# Mutational analysis of a minibinder against a DUF3572 family protein

The target was a DUF3572 family protein from Sphingomonadales.

Target sequence: MQSPLYDSQARLTILGKPPSPADGPAADPHALALNALGWVLGDGDRAARFLALTGLTPDSLRASLGEPGTLAAVIDFLRAHEPDLLAAADALGVEPEKLARTRERLGA

Starting binder: SSEEEEEKEALEKEIAFLKKRIRILKRIIKEKEKSGSASTLEIELLKIRVEVLEADKKILKKRIKKL

Computed backbone of the complex, before any changes:
């Protein structure tokens, strides 16, 4: 489900991804988790909580962007904080359940 | 095929959108570094957001090559 109110492109969010015409069920879980990470990092307090809970530093996070374990940790962070999960899913244009289930598709 | 061409055009539009967002974010980073208005952590997080967008762009380019 997409929210029409957010399709106006009035937002200048740098890491928010507009609804995509390629929104099929086979979307790459790696790309989805990366975009979720971008959303997590878009708010300073949320980013600090993520780094503290995962034990990552900015440098170690940057070095591990391709690692399934790091991306799984992003999904786990969202699953533990339902308001964040819902907001991230809305920003990404995907159903919250699809975002949450991405964890199982990452192979960590 | 016509379906492949439509998918390619959609992916190219998405890549162009990502490029624009990367450019804007890099400009914001430069402005904050020049002004000294942002903490070291804030700057590093912005740089990681650039890396995320670059990675997403690479994934999309890889999908175009498979068409």
């Amino acid at each position: 489900m997409q929210s029409p109110l957010y399709d106006s492109q009035a937002r200048l969010t740098i890491l928010g991804k507009p609804p995509s015409p390629a929104d099929g069920p086979a979307a790459d879980p790696h790309a989805l988790a990366l975009n979720a990470l971008g959303w997590v990092l878009g708010d300073g307090d949320r980013a600090a909580r993520f780094l503290a809970l995962t034990g990552l530093t900015p440098d170690s996070l940057r070095a591990s962007l391709g690692e399934p374990g790091t991306l799984a940790a992003v999904i786990d962070f969202l699953r533990a904080h339902e308001p964040d999960l819902l907001a991230a899913a809305d920003a990404l244009g995907v159903e919250p359940e699809k975002l949450a289930r991405t964890r199982e598709r990452l192979g960590a | 095929s016509s379906e492949e061409e439509e998918e390619k055009e959609a992916l190219e539009k998405e890549i162009a959108f990502l490029k624009k967002r990367i450019r804007i974010l890099k400009r914001i980073i430069k402005e904050k570094e020049k002004s000294g208005s942002a903490s070291t952590l804030e700057i590093e997080l912005l740089k990681i957001r650039v890396e995320v967008l670059e990675a997403d762009k690479k994934i999309l380019k890889k999908r175009i090559k498979k068409l």

All structures and binding changes reported here were computed, not measured in the lab.

## 1. F17L + R21Y

F17L + R21Y weakened predicted binding relative to the template (the best design so far, initially the starting binder). On binder helix 1, F17 had rested against target P18, while R21 had touched target L15 and hydrogen-bonded to the backbone of T13, I14 and G16. L17 made no lasting contact, and Y21 kept only a contact with target I14. Either loss could have outweighed a new contact between binder I28 and target L5.

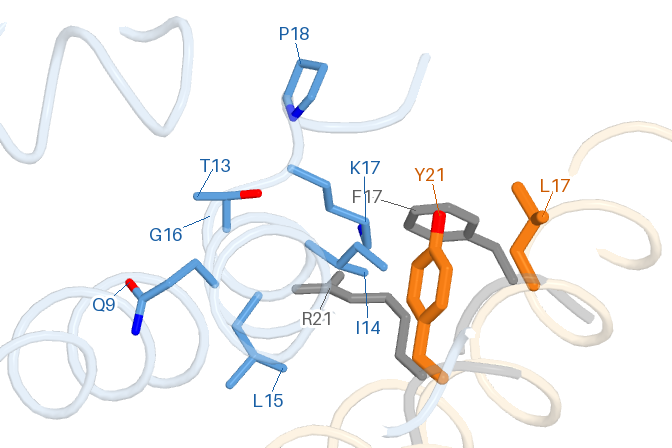
F17L + R21Y near target T13 to P18, with old side chains in gray, new ones in orange and target residues in blue. These views use one predicted model apiece and draw its polar contacts as dashes; the discussion ignores those that don't recur across predictions.

## 2. I59A

I59A appeared detrimental to binding in the prediction. I59, on binder helix 2, had lain against target A31. The mutant could not be placed on the target reliably, so its contacts were unknown, but a methyl group may have been too small to fill this site.

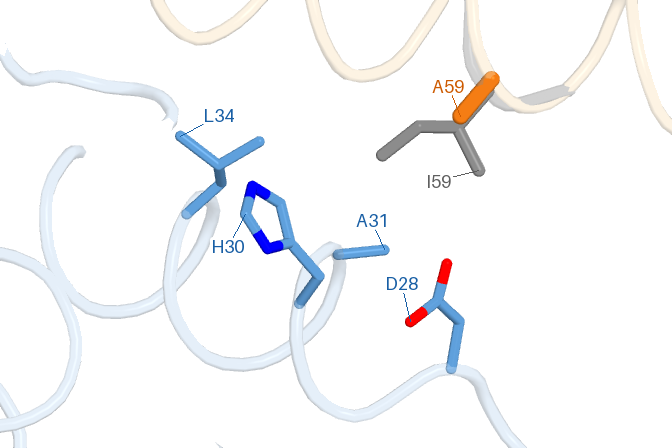
I59A, laid onto the template's pose, near target D28, H30, A31 and L34.

## 3. E44L

Computationally, the binder carrying E44L bound less favorably than the template. E44, on helix 2, had touched target P58 and formed a salt bridge with R62, although it lay near the like-charged D59. Leucine touched both P58 and R62 but could not pair charges, suggesting that this charged patch preferred an acidic neighbor.

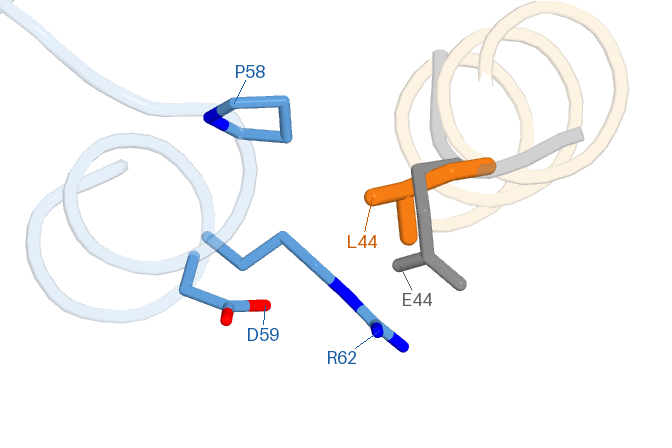
E44L beside target P58, D59 and R62.

## 4. K47E + R49N

With K47E + R49N, both on helix 2, the complex was predicted to be looser than with the template. E47 formed a salt bridge with target R62, which K47 had only grazed. However, R49 had lain against target L15 and L41, whereas N49 merely brushed G38 and L41. Binder E44 also lost its bridge to target R62, and binder D56 its hydrogen bond to target N35. This mutant alone could not separate the two mutations' effects.

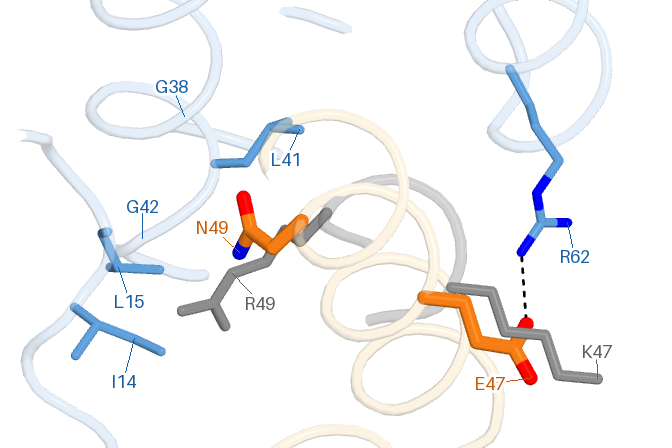
K47E + R49N with target L15, G38, L41 and R62.

## 5. A10H

The A10H mutant matched the template in predicted affinity. Neither side chain at this helix 1 position held a contact with the target, which probably explained the tolerance. The binder shifted and its R21 left target L15, at no evident cost.

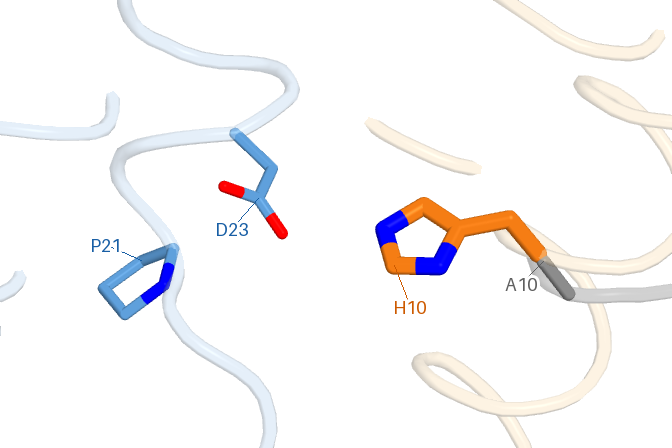
A10H near target P21 and D23.

## 6. K47L + R49A

K47L + R49A preserved predicted binding. L47 lost the lysine's marginal contact with target R62, and A49 still touched target L41 but not L15. The binder moved, gaining contacts with target N35, P58 and L51 while losing others, including that of I59 with target A31. Arginine therefore seemed dispensable at position 49 in this setting, though the new contacts may have compensated.

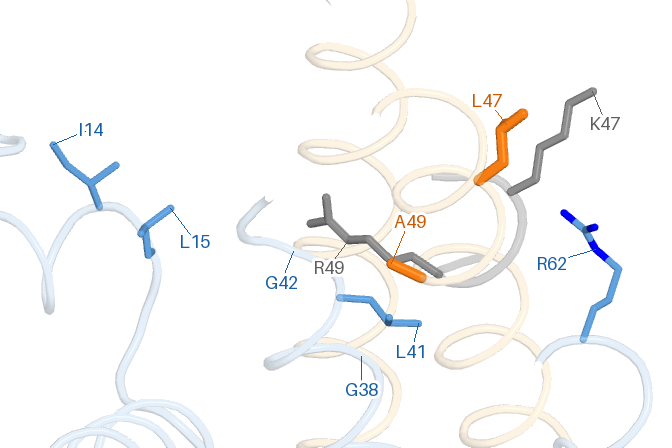
K47L + R49A with target L15, L41 and R62.

## 7. E51R

E51R appeared strongly detrimental to predicted binding. E51, on helix 2, had lain against target R62, and no dependable binding position emerged for the mutant. Repulsion between the new arginine and R62 was a plausible cause.

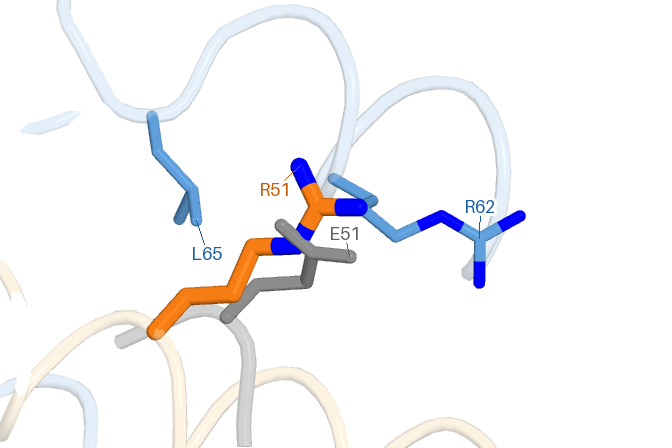
E51R near target R62 and L65.

## 8. K47E

Computationally, the binder carrying K47E alone bound more favorably than the template. Replacing a positive charge near target R62 with a negative one turned a glancing contact into a salt bridge. This probably drove the gain, even though the binder shifted, its E44 lost its own bridge to R62 and its R21 left target L15. The result also implicated R49N in the decline of mutant 4. K47E was carried into the template.

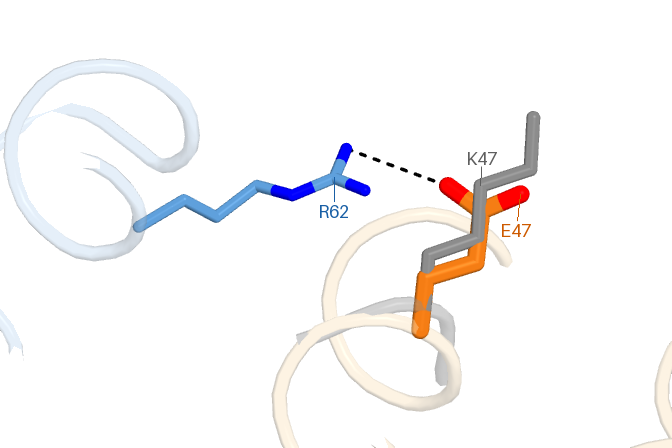
K47E beside target R62.

## 9. L41F

The complex with the binder bearing L41F was predicted to be tighter than with the template. Binder L41, on helix 2, had scarcely reached target P58. Phenylalanine lay against target A48, L51 and P58, suggesting that its larger ring covered a nonpolar patch that leucine had left exposed. L41F joined K47E in the template.

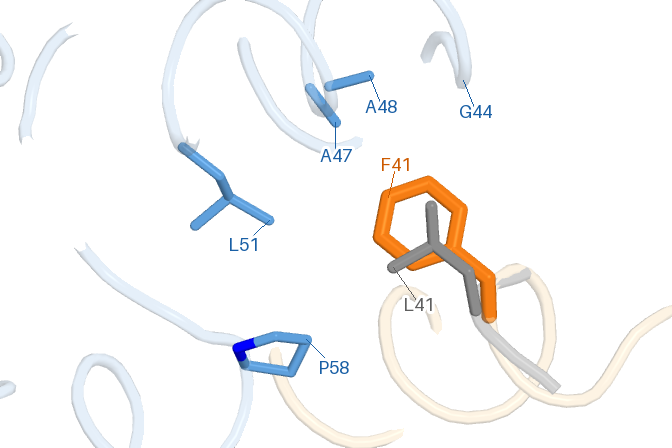
L41F with target A47, A48, L51 and P58.

## 10. L60H

For the L60H mutant, predicted affinity was level with that of the template. Neither residue at this helix 2 position engaged the target, consistent with a site outside the interface. An added contact between binder E51 and target R62 brought no clear benefit.

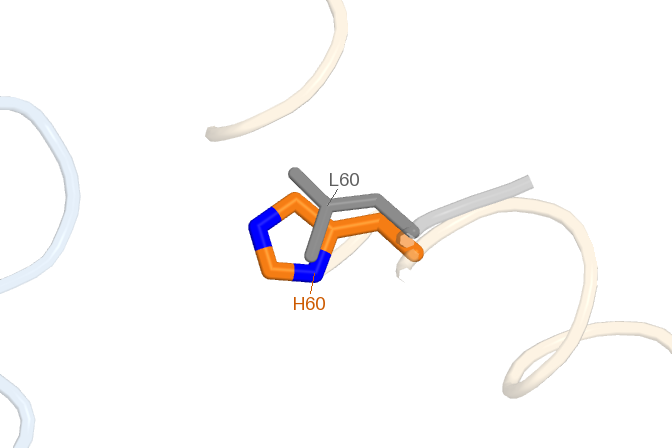
L60H, with no target residue close enough to be drawn.

## 11. E51H + L53F

E51H + L53F greatly weakened predicted binding. In this template, E51 formed a salt bridge with target R62; histidine kept the contact without the charge pairing. Further along helix 2, F53 only grazed target L15, where L53 had made no contact. Binder I48 and R49 also lost their contacts with target R62 and G42, respectively. Together with E51R, this pointed to a need for an acid at position 51, although L53F may have contributed.

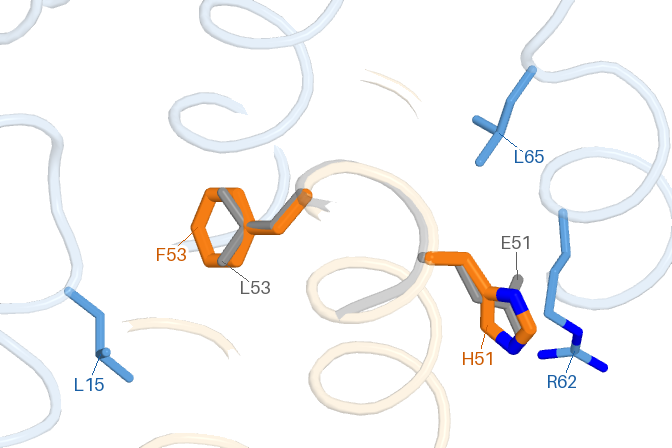
E51H + L53F near target L15, R62 and L65, with the template laid onto the mutant's pose.

## 12. F41G + R63N

F41G + R63N appeared highly detrimental to binding in the prediction. Glycine gave up the ring's contacts with target A48, L51 and P58, and the binder shifted. At the other end of helix 2, position 63 exchanged a contact with target A26 for a hydrogen bond to D28. Given the benefit of L41F, the lost ring was the likelier cause, perhaps compounded by glycine's poor helix propensity, but neither mutation was tested alone.

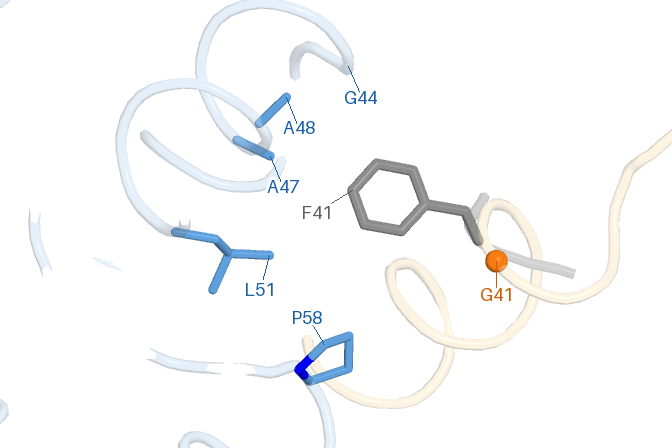
F41G near target A48, L51 and P58.

## 13. R49N

Computationally, the binder carrying R49N alone bound less well than the template. R49 had rested against target L41 and G42, whereas asparagine only brushed G38. The binder moved, gaining contacts with target P25 while its I59 left target D28. Because alanine had been tolerated in mutant 6, shortening alone was an unlikely explanation. A polar amide may have suited this nonpolar surface less than a methyl group or arginine's aliphatic stem.

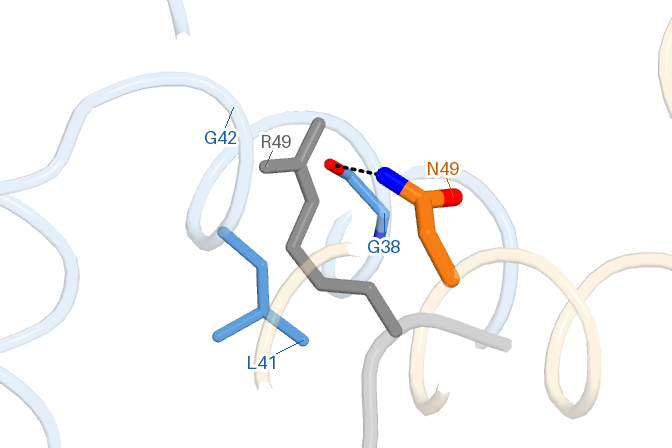
R49N beside target G38, L41 and G42.

## 14. I59Y

With I59Y, the modelled complex was much looser than with the template. I59 had sat against target D28, H30 and A31. Tyrosine kept the first two but lost A31, and the binder was displaced. Since alanine had also fared poorly, the site seemed to favor a nonpolar side chain of intermediate size.

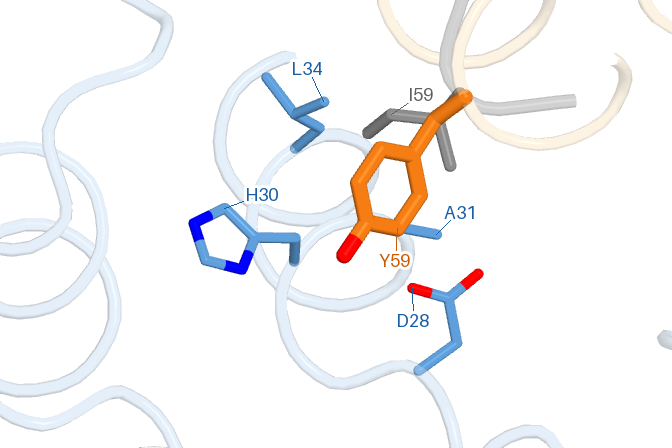
I59Y with target D28, H30 and A31.

## 15. A55E

The A55E mutant had about the same predicted affinity as the template. Both side chains at this helix 2 position touched target L34. Glutamate's methylene groups may have stood in for the methyl, while its charge found no partner.

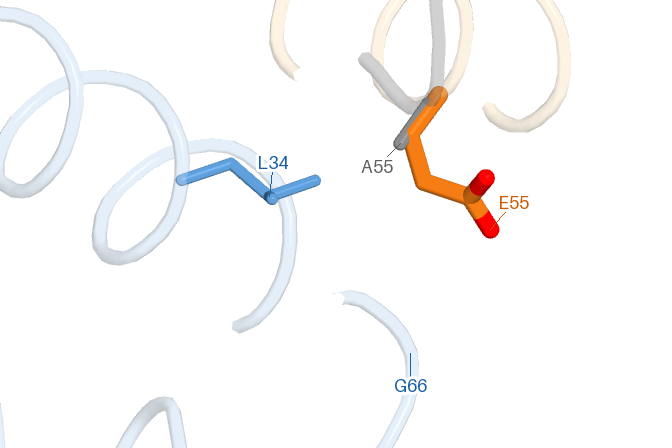
A55E near target L34 and G66.

## 16. V52A + D56V

V52A + D56V, both on helix 2, strengthened predicted binding. V52 had contacted target L34, L37 and L65, whereas alanine only skimmed L34 and L65. D56 had hydrogen-bonded to target N35, and valine instead lay against A31, L34 and N35. Binder A55 left target L34, but on helix 1, F17 and K20 gained contacts with target L15, and R21 with L12. A better nonpolar fit at position 56, perhaps with room made at 52, could explain the gain, though neither mutation was isolated. Both were carried into the template.

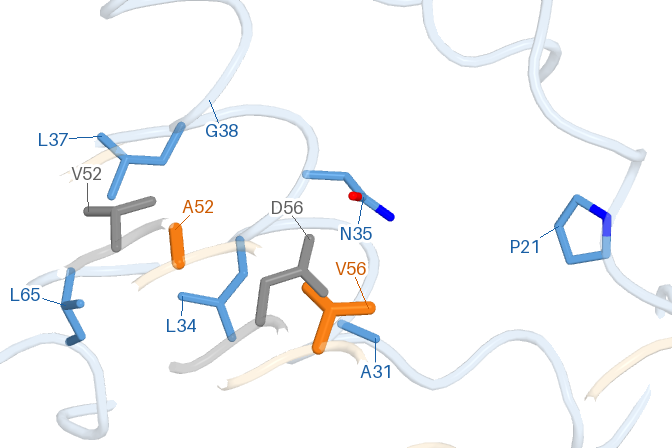
V52A + D56V with target A31, L34, N35, L37 and L65.

## 17. E7H + I24P

E7H + I24P, both on helix 1, appeared detrimental to predicted binding. H7 hydrogen-bonded to target D23, where E7 had made no contact, but P24 lost the isoleucine's contacts with target L12 and L15. The binder shifted, and despite some new contacts, its K13 and F17 lost their hold on target K17, P18 and P19. Proline lacks a backbone amide hydrogen and may have distorted the helix, although its effect was not tested separately.

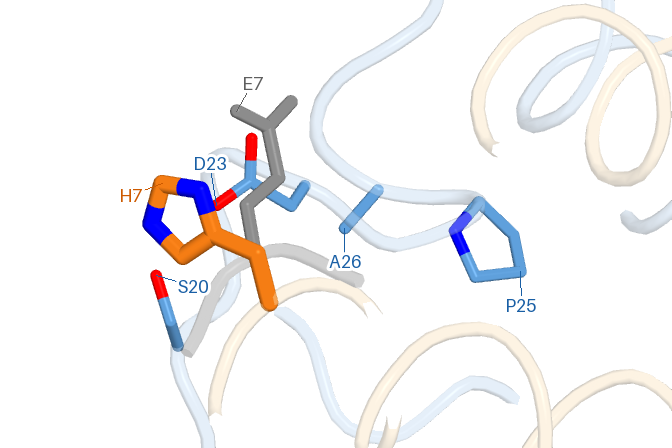
E7H near target S20, D23 and P25.

## 18. E44D

Computationally, the binder carrying E44D bound comparably to the template. Aspartate kept the contact with target P58 and no longer lay close to the like-charged D59, with no clear benefit. Taken with E44L, this suggested that acidic character mattered more than length here.

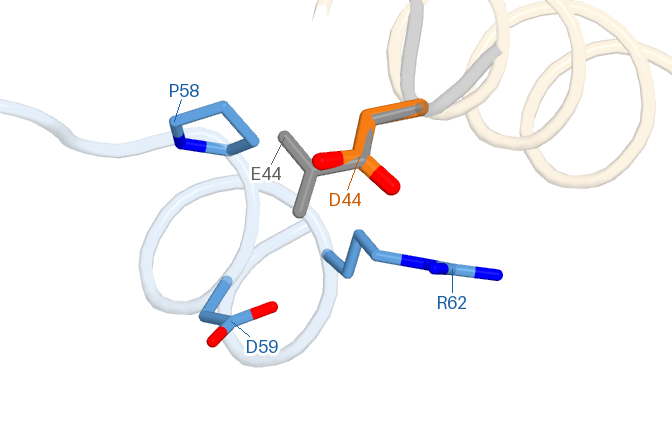
E44D beside target P58, D59 and R62.

## 19. L18S + E51D

The complex with the binder bearing L18S + E51D was predicted to be about as tight as with the template. On helix 1, serine gave up only a faint contact of L18 with target N35, which binder V56 also ceased to touch. D51 lay against target R62 and kept the salt bridge, supporting the inference that position 51 needed a negative charge.

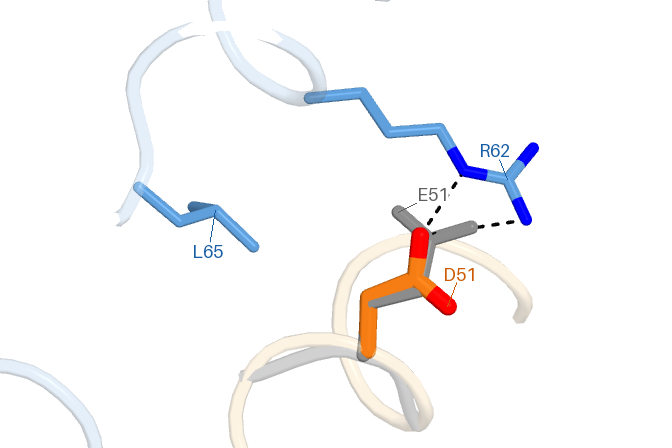
E51D near target R62 and L65.

## Final design and target preferences

The best design carried L41F + K47E + V52A + D56V. Its interface was modelled with confidence, and its predicted binding was far better than that of the starting binder.

Final binder: SSEEEEEKEALEKEIAFLKKRIRILKRIIKEKEKSGSASTFEIELLEIRVEALEAVKKILKKRIKKL

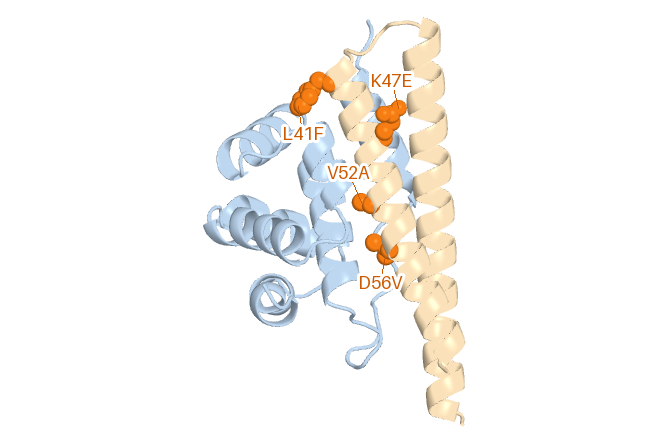
The final complex, with the target in pale blue, the binder in pale orange and side chains that differ from the start as orange spheres.

The predictions favored acidic side chains around target R62: glutamate at binder position 47, and glutamate or aspartate at 51 and at nearby 44. Along the same helix, they favored phenylalanine at 41 over target A48, L51 and P58, isoleucine at 59 against D28, H30 and A31, and valine at 56, paired with alanine at 52, against A31, L34 and N35. Binder I48, never mutated, covered target L41, P58, L61 and R62. On helix 1, the predictions supported keeping F17, R21 and I24, which together covered target L12 and the stretch from L15 to P19, although these were only changed in double mutants. Binder positions 10, 18, 55 and 60 tolerated the substitutions tried.

The predictions disfavored arginine at binder position 51, leucine at 44, asparagine at 49, and either alanine or tyrosine at 59. On the less direct evidence of double mutants, they also argued against histidine at 51, glycine at 41 and proline at 24.